# A minibinder on the helical face of a CsbD-like protein

The surface covered by this binder is a long helical stretch of a CsbD-like domain-containing protein from Actinomycetes. Small alanines alternate with larger aliphatic side chains, flanked by lysines that offer both a charged tip and a hydrocarbon stem. The 94-residue minibinder meets this surface mainly through its first and fourth helices.

Target sequence: MSGIDDLKNTAEGLAGGAKESIGNATGDESLANEGRADQVKSEAKGKISELKDKATDKANEVLGNLKKD

Starting binder: FFELLRQLMDFIELLDKLDDVFDDHTPRNIRRLRRAAKKIKDRRLRRRLMRLVRRLAKAPDKSQAWVEIIQALIATVTELSKKLSRAARRFMNQ

All structures and outcomes here come from computation, and no affinity has been measured. Each round is compared with the reference, the best design so far, and its mutations are kept only if they bring a predicted gain. Mutated residues belong to the binder, and the partners they touch belong to the target.

## 1. Leu5Pro and Ser85Ala

Leu5, early in helix 1, rests on target Ala59, while Ser85 in helix 4 grazes Lys58. The pair is computed to be favorable and becomes the reference. Pro5 lies against Val62 and Leu63, and Ala85 has no lasting contact. The compact proline ring may suit this nonpolar patch, and helices accept proline most easily near their start.

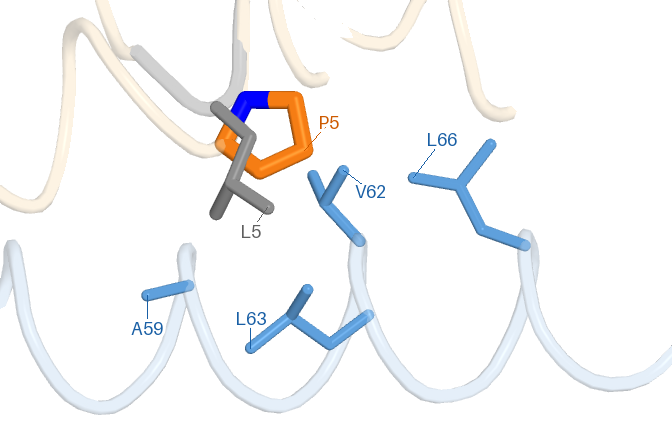
Leu5Pro, with the old side chain gray, the new one orange, and target Ala59, Val62, Leu63 and Leu66 blue. Dashes in these pictures mark polar contacts in a single prediction; the text follows the consensus of the predictions, so the two can differ.

## 2. Asp23Gly

Asp23 in helix 1 forms a salt bridge with target Lys45. Predicted binding is about the same after mutation. Gly23 only brushes Lys41 and Lys45, but binder Asp19 gains a backbone hydrogen bond with Lys45, which may compensate.

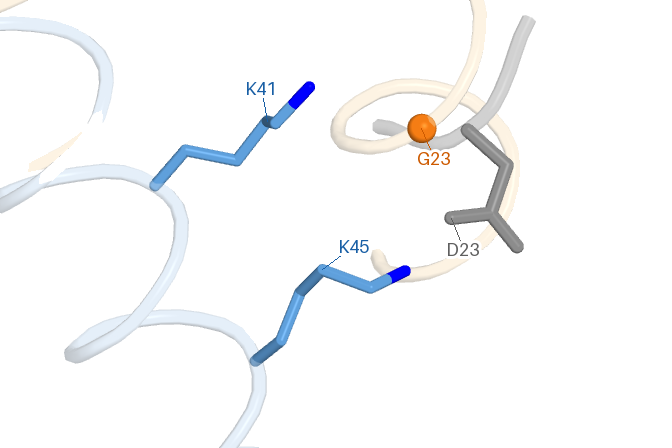
Asp23Gly beside target Lys41 and Lys45.

## 3. Leu8Arg and Arg89Lys

Leu8 in helix 1 lies against target Lys58 and Ala59; Arg89 in helix 4 has no stable partner in the reference. The result is a large predicted loss. Arg8 touches Ala55 and Ala59, Lys89 stays free, and binder Phe1 and Pro5 lose their packing. A charge among nonpolar neighbors is a plausible cause, though neither mutation is tested alone.

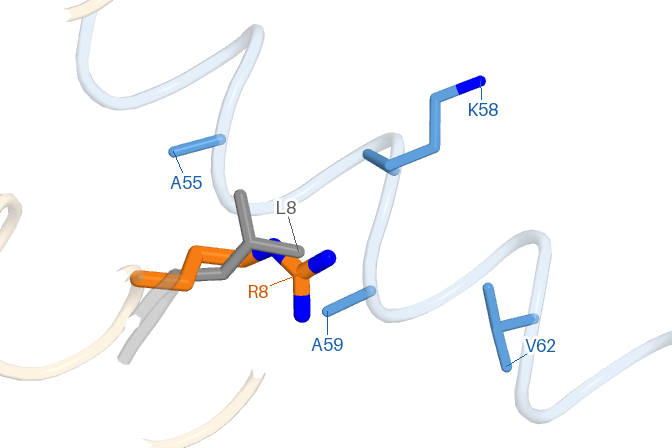
Leu8Arg with target Ala55, Lys58, Ala59 and Val62.

## 4. Pro5Leu

Pro5, which touches target Val62 and Leu63, returns to leucine while binder Ala85 stays. By the model, this variant is less likely to bind. Leu5 settles back on Ala59. The comparison isolates a contribution from proline, probably through its fit to Val62 and Leu63, and Pro5 is retained.

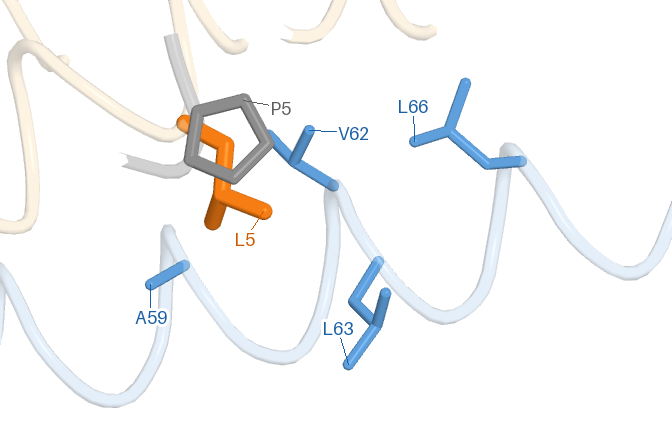
Pro5Leu with target Ala59, Val62, Leu63 and Leu66.

## 5. Gln64Pro

Gln64, at the beginning of helix 4, makes no persistent target contact. Predicted binding is stronger with proline, which joins the reference. Pro64 meets target Asn33, and binder Gln71 gains contact with Val40. Proline may both add packing and steady the first turn of the helix.

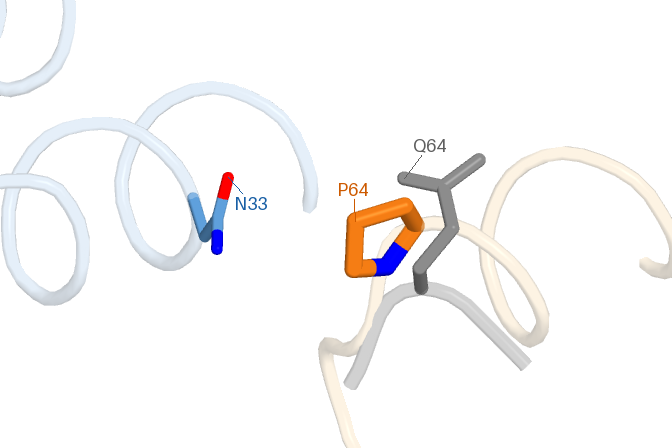
Gln64Pro beside target Asn33.

## 6. Phe11Trp and Phe22Tyr

In helix 1, Phe11 touches target Ala55, while Phe22 covers Ala44, Lys45 and Ile48 and shares a backbone hydrogen bond with Lys41. Enlarging both is computed to be strongly unfavorable. Both new residues keep the same partners, so their contacts do not explain the result. Binder Phe2 and Ile12 lose Leu66 and Thr56, respectively, perhaps because the added bulk shifts the helix.

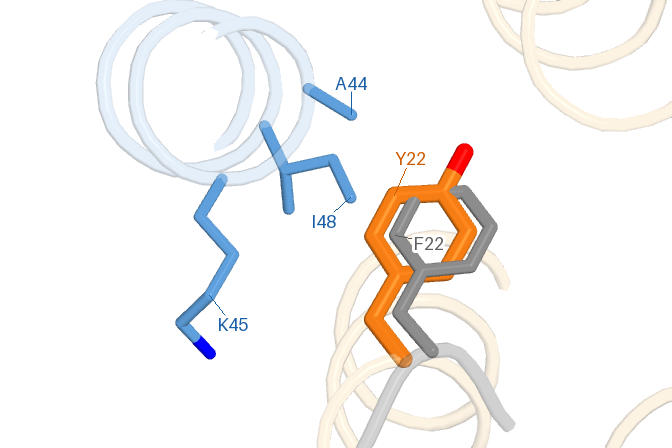
Phe22Tyr with target Ala44, Lys45 and Ile48.

## 7. Phe1Ser and Phe22Ile

The terminal Phe1 now has no regular partner, and Phe22 spans target Lys41, Ala44, Lys45 and Ile48. This round yields a predicted gain, and both mutations are carried forward. Ser1 grazes Leu66, while Ile22 rests on Lys41 and Lys45 without the hydrogen bond. An aliphatic side chain may suit these lysine stems, but removing an unengaged aromatic ring at the terminus could also matter.

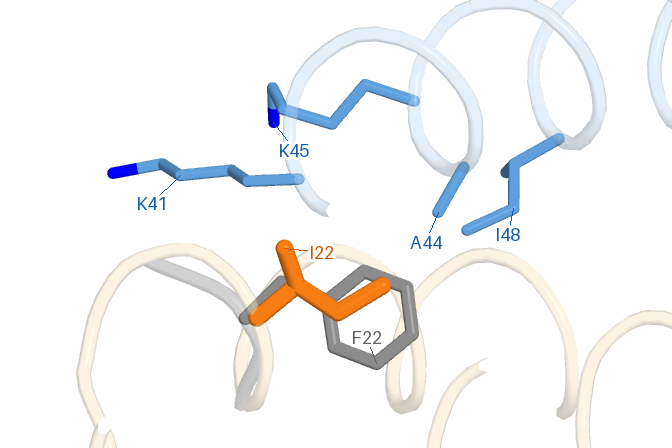
Phe22Ile with target Lys41, Ala44, Lys45 and Ile48.

## 8. Leu4Val and Ile12Leu

Along helix 1, Leu4 contacts target Val62, and Ile12 contacts Ala55 and Thr56. The mutations are computed to be roughly neutral. Val4 keeps its partner and Leu12 shifts to Lys52 and Ala55, suggesting some freedom in nonpolar shape at both positions.

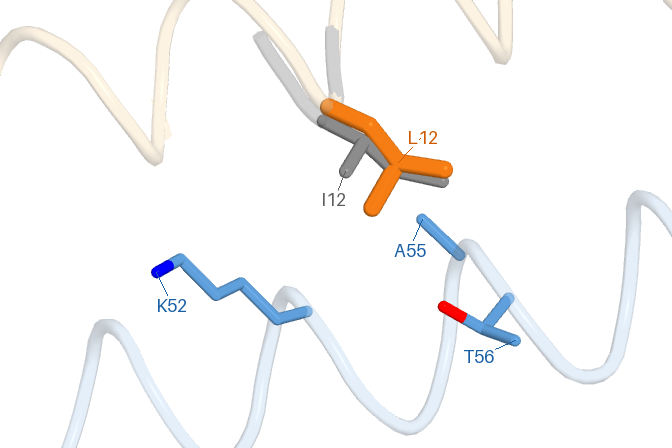
Ile12Leu with target Lys52, Ala55 and Thr56.

## 9. Ile12Gln

A polar amide replaces the isoleucine that sits on target Ala55 and Thr56. Predicted binding hardly changes. Gln12 forms a hydrogen bond with Thr56, and binder Asp19 gains a salt bridge with Lys52. These polar interactions may offset the lost packing.

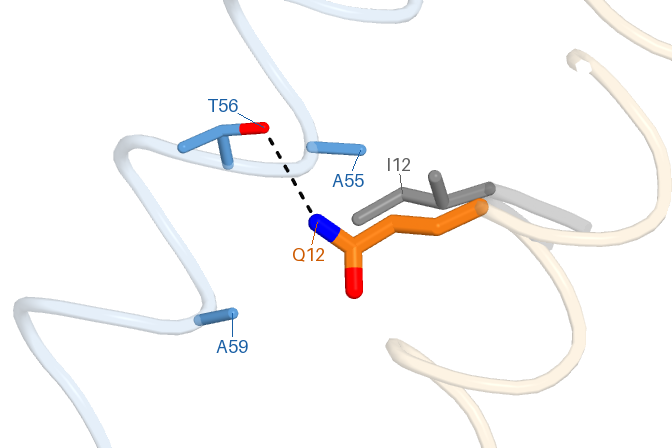
Ile12Gln with target Ala55, Thr56 and Ala59.

## 10. Lys62His and Thr78Lys

The binder's loop residue Lys62 touches target Ala37 and pairs with Asp38; Thr78 in helix 4 leans on Lys47. The model finds the variant about as likely to bind as the reference. His62 keeps Ala37 but loses the salt bridge, and Lys78 lies against the like-charged Lys47. Solvent may soften both electrostatic changes.

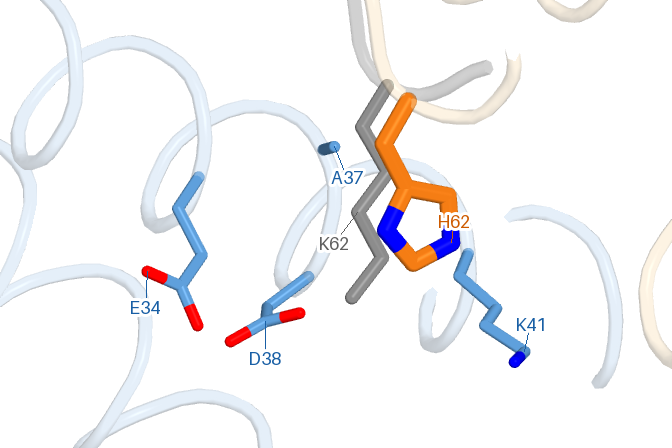
Lys62His with target Glu34, Ala37, Asp38 and Lys41.

## 11. Met92Ala

Met92, near the end of helix 4, covers target Glu61, Val62 and Asn65. Shortening it brings no clear predicted gain or loss. Ala92 only skims Glu61 and Asn65, so the methionine's packing appears dispensable.

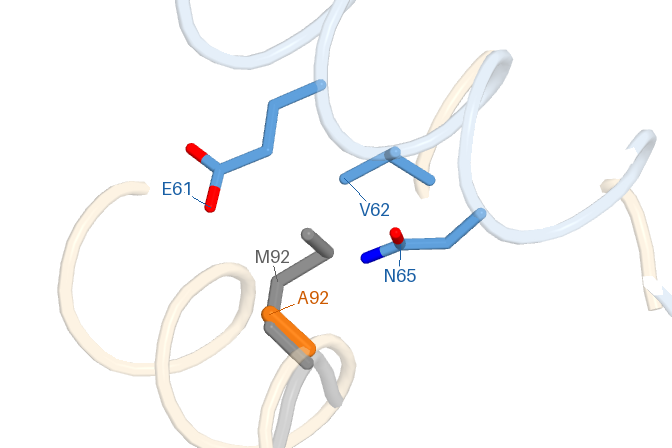
Met92Ala with target Glu61, Val62 and Asn65.

## 12. Ile12Leu and Phe91Ala

Ile12 touches target Ala55 and Thr56, while Phe91 in helix 4 covers Val62, Asn65 and Leu66. The computed outcome is level with the reference. Leu12 again takes Lys52 and Ala55, and Ala91 falls out of steady contact. This end of helix 4 probably contributes less than its packing suggests.

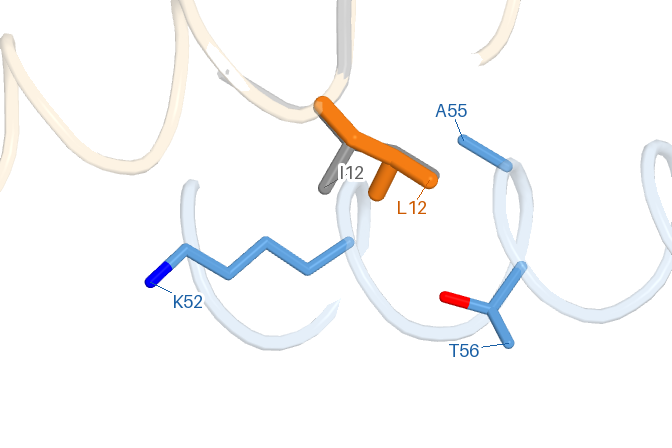
Ile12Leu beside target Lys52, Ala55 and Thr56.

## 13. Asp19Ala

Asp19 in helix 1 pairs with target Lys45 and touches Ile48. Alanine leaves predicted binding essentially unchanged. It retains Ile48 and gives up the salt bridge, perhaps at little cost because binder Asp23 is also available to Lys45.

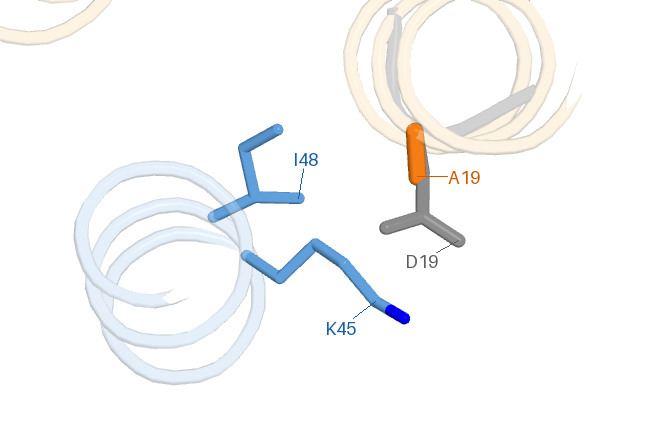
Asp19Ala with target Lys45 and Ile48.

## 14. Leu8Ala and Ile22Val

Leu8 rests on target Lys58 and Ala59, and Ile22 on Lys41 and Lys45. Trimming both is about neutral in the model. Ala8 makes only glancing contact with Ala55 and Ala59, while Val22 keeps both lysines and adds Ala44. Unless valine masks a cost, the predicted loss in round 3 reflects something other than simply removing leucine.

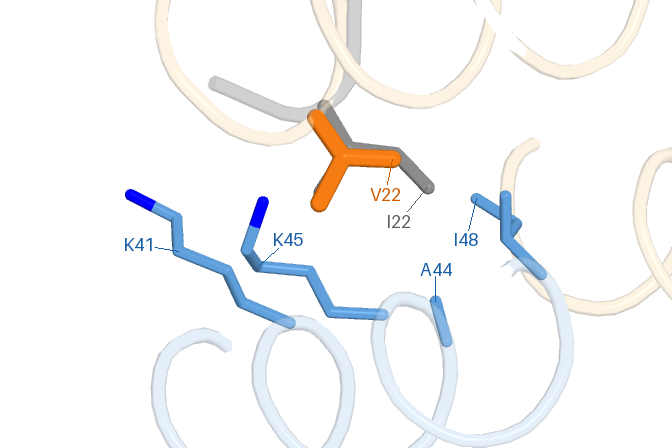
Ile22Val with target Lys41, Ala44, Lys45 and Ile48.

## 15. Asp19Ile

Asp19, the partner of target Lys45 and Ile48, gives way to a branched hydrocarbon. Predicted binding stays near that of the reference. Like alanine, Ile19 touches only Ile48, suggesting that neither charge nor extra bulk is decisive here.

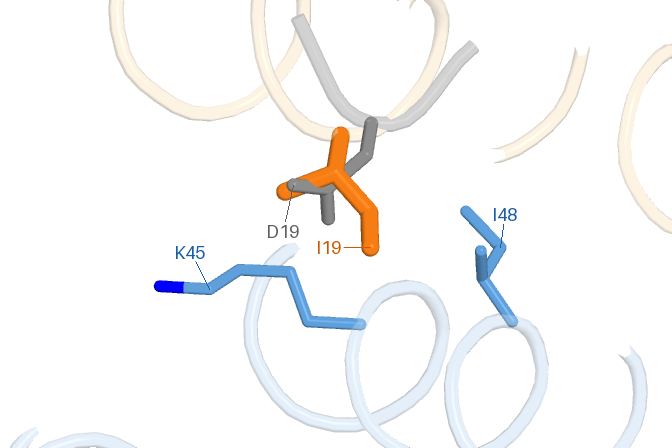
Asp19Ile with target Lys45 and Ile48.

## 16. Leu18Phe and Ala88Leu

Leu18 in helix 1 meets target Ile48, and Ala88 in helix 4 meets Lys58. Enlarging them makes little computed difference. Each keeps its partner and finds no other, so these sites seem to accommodate more nonpolar volume without rewarding it.

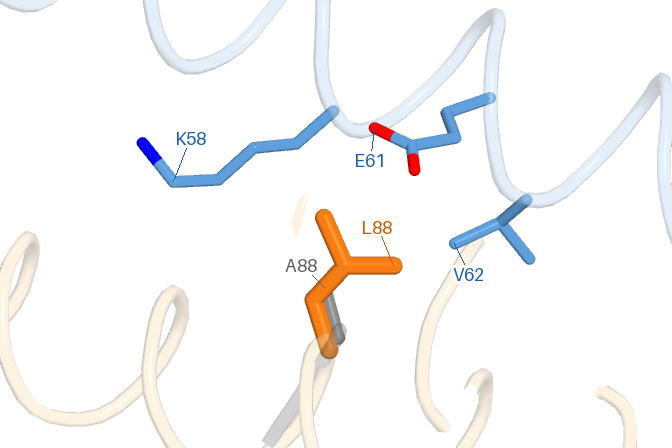
Ala88Leu with target Lys58, Glu61 and Val62.

## 17. Asp16Ser and Gln71Met

Asp16 in helix 1 forms a salt bridge with target Lys52, and Gln71 in helix 4 touches Val40. By the model, binding is about equally likely. Ser16 makes a hydrogen bond to Lys52 and Met71 stays on Val40, each apparently an adequate substitute.

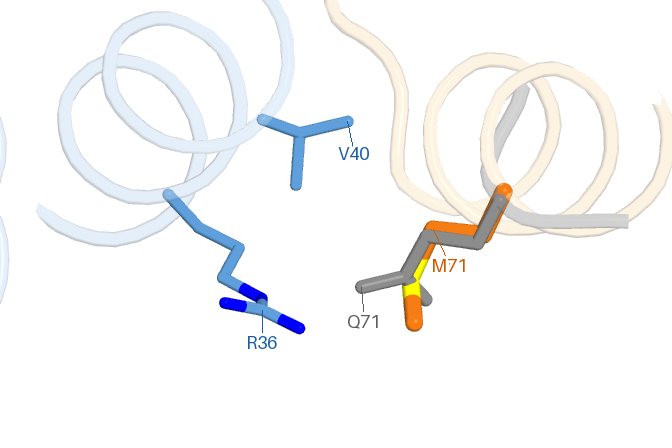
Gln71Met with target Arg36 and Val40.

## 18. Leu15Pro and Lys62Arg

Leu15, midway along helix 1, lies on target Leu51 and Lys52; binder Lys62 engages Ala37 and Asp38. Predicted binding is weaker. Pro15 retains only Leu51, while Arg62 keeps its partners but approaches target Lys19 and Lys41. A mid-helix proline probably disturbs backbone hydrogen bonding, although charge repulsion could contribute too.

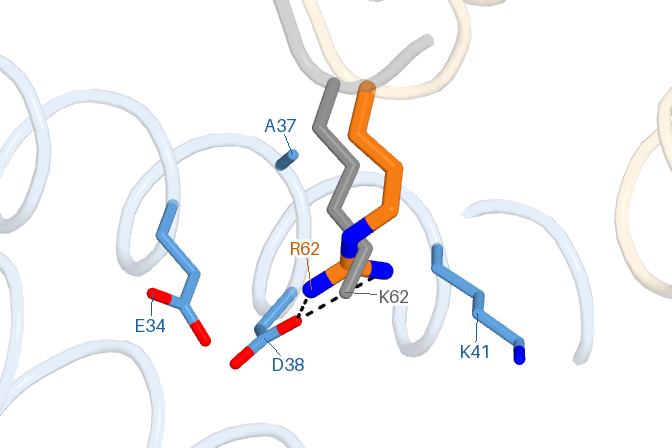
Lys62Arg with target Glu34, Ala37, Asp38 and Lys41.

## 19. Leu18Lys and Val67Met

Leu18 contacts target Ile48, and Val67 in helix 4 sits among Arg36, Ala37 and Val40. The variant is far less likely to bind, by the model. Met67 keeps those neighbors, but Lys18 disengages from the target, and binder Leu4 and Pro5 lose their packing. Since phenylalanine is tolerated at position 18, lost nonpolar cover for Ile48 is a reasonable explanation, though crowding by methionine cannot be excluded.

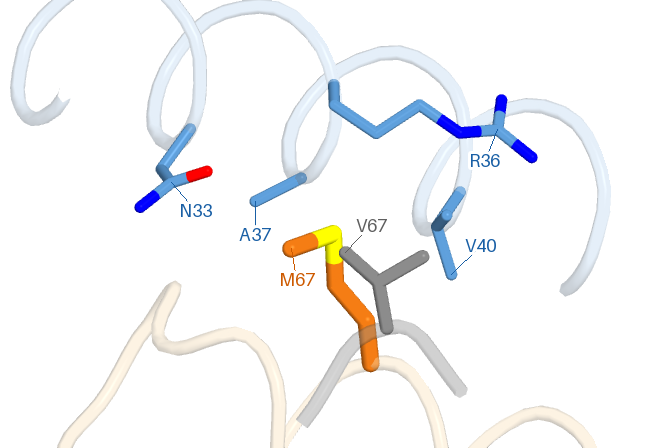
Val67Met with target Asn33, Arg36, Ala37 and Val40.

## What the target asks of a binder

The best design is the reference from round 7, carrying Phe1Ser, Leu5Pro, Phe22Ile, Gln64Pro and Ser85Ala. Its predicted binding is far stronger than that of the start, and its interface is modelled with confidence.

Final binder: SFELPRQLMDFIELLDKLDDVIDDHTPRNIRRLRRAAKKIKDRRLRRRLMRLVRRLAKAPDKSPAWVEIIQALIATVTELSKKLARAARRFMNQ

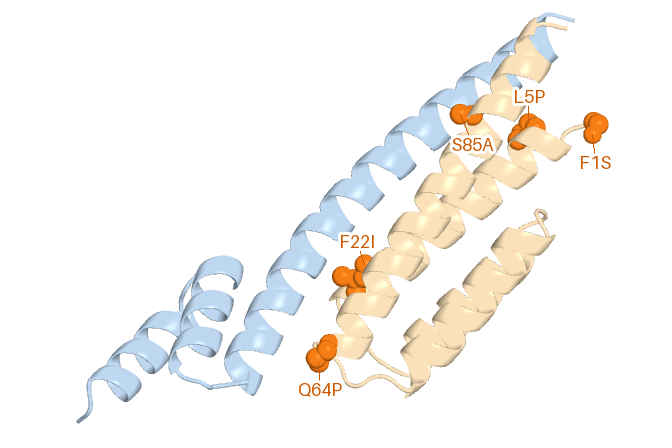
The final complex, with the target pale blue, the binder pale orange, and side chains that differ from the start as orange spheres.

The predictions favor a continuous nonpolar face along the target helix. Binder positions 8, 11, 15, 18 and 22 supply one side. Trp66, Val67, Ile70, Ile74 and Val77 supply the other, although their individual importance is untested. Proline is favored near the helix starts, at position 5 against target Val62 and Leu63 and at position 64 against Asn33. Paired mutations suggest, less firmly, a hydrophobic residue at 18 to cover Ile48 and a compact aliphatic one at 22.

The salt bridges from binder positions 16, 19, 23 and 62 each appear replaceable, as does the bulk at 91 or 92. The changes to avoid, each seen only alongside another mutation, are positive charge at 8 or 18, proline in the middle of helix 1, and larger aromatics at 11 and 22 together.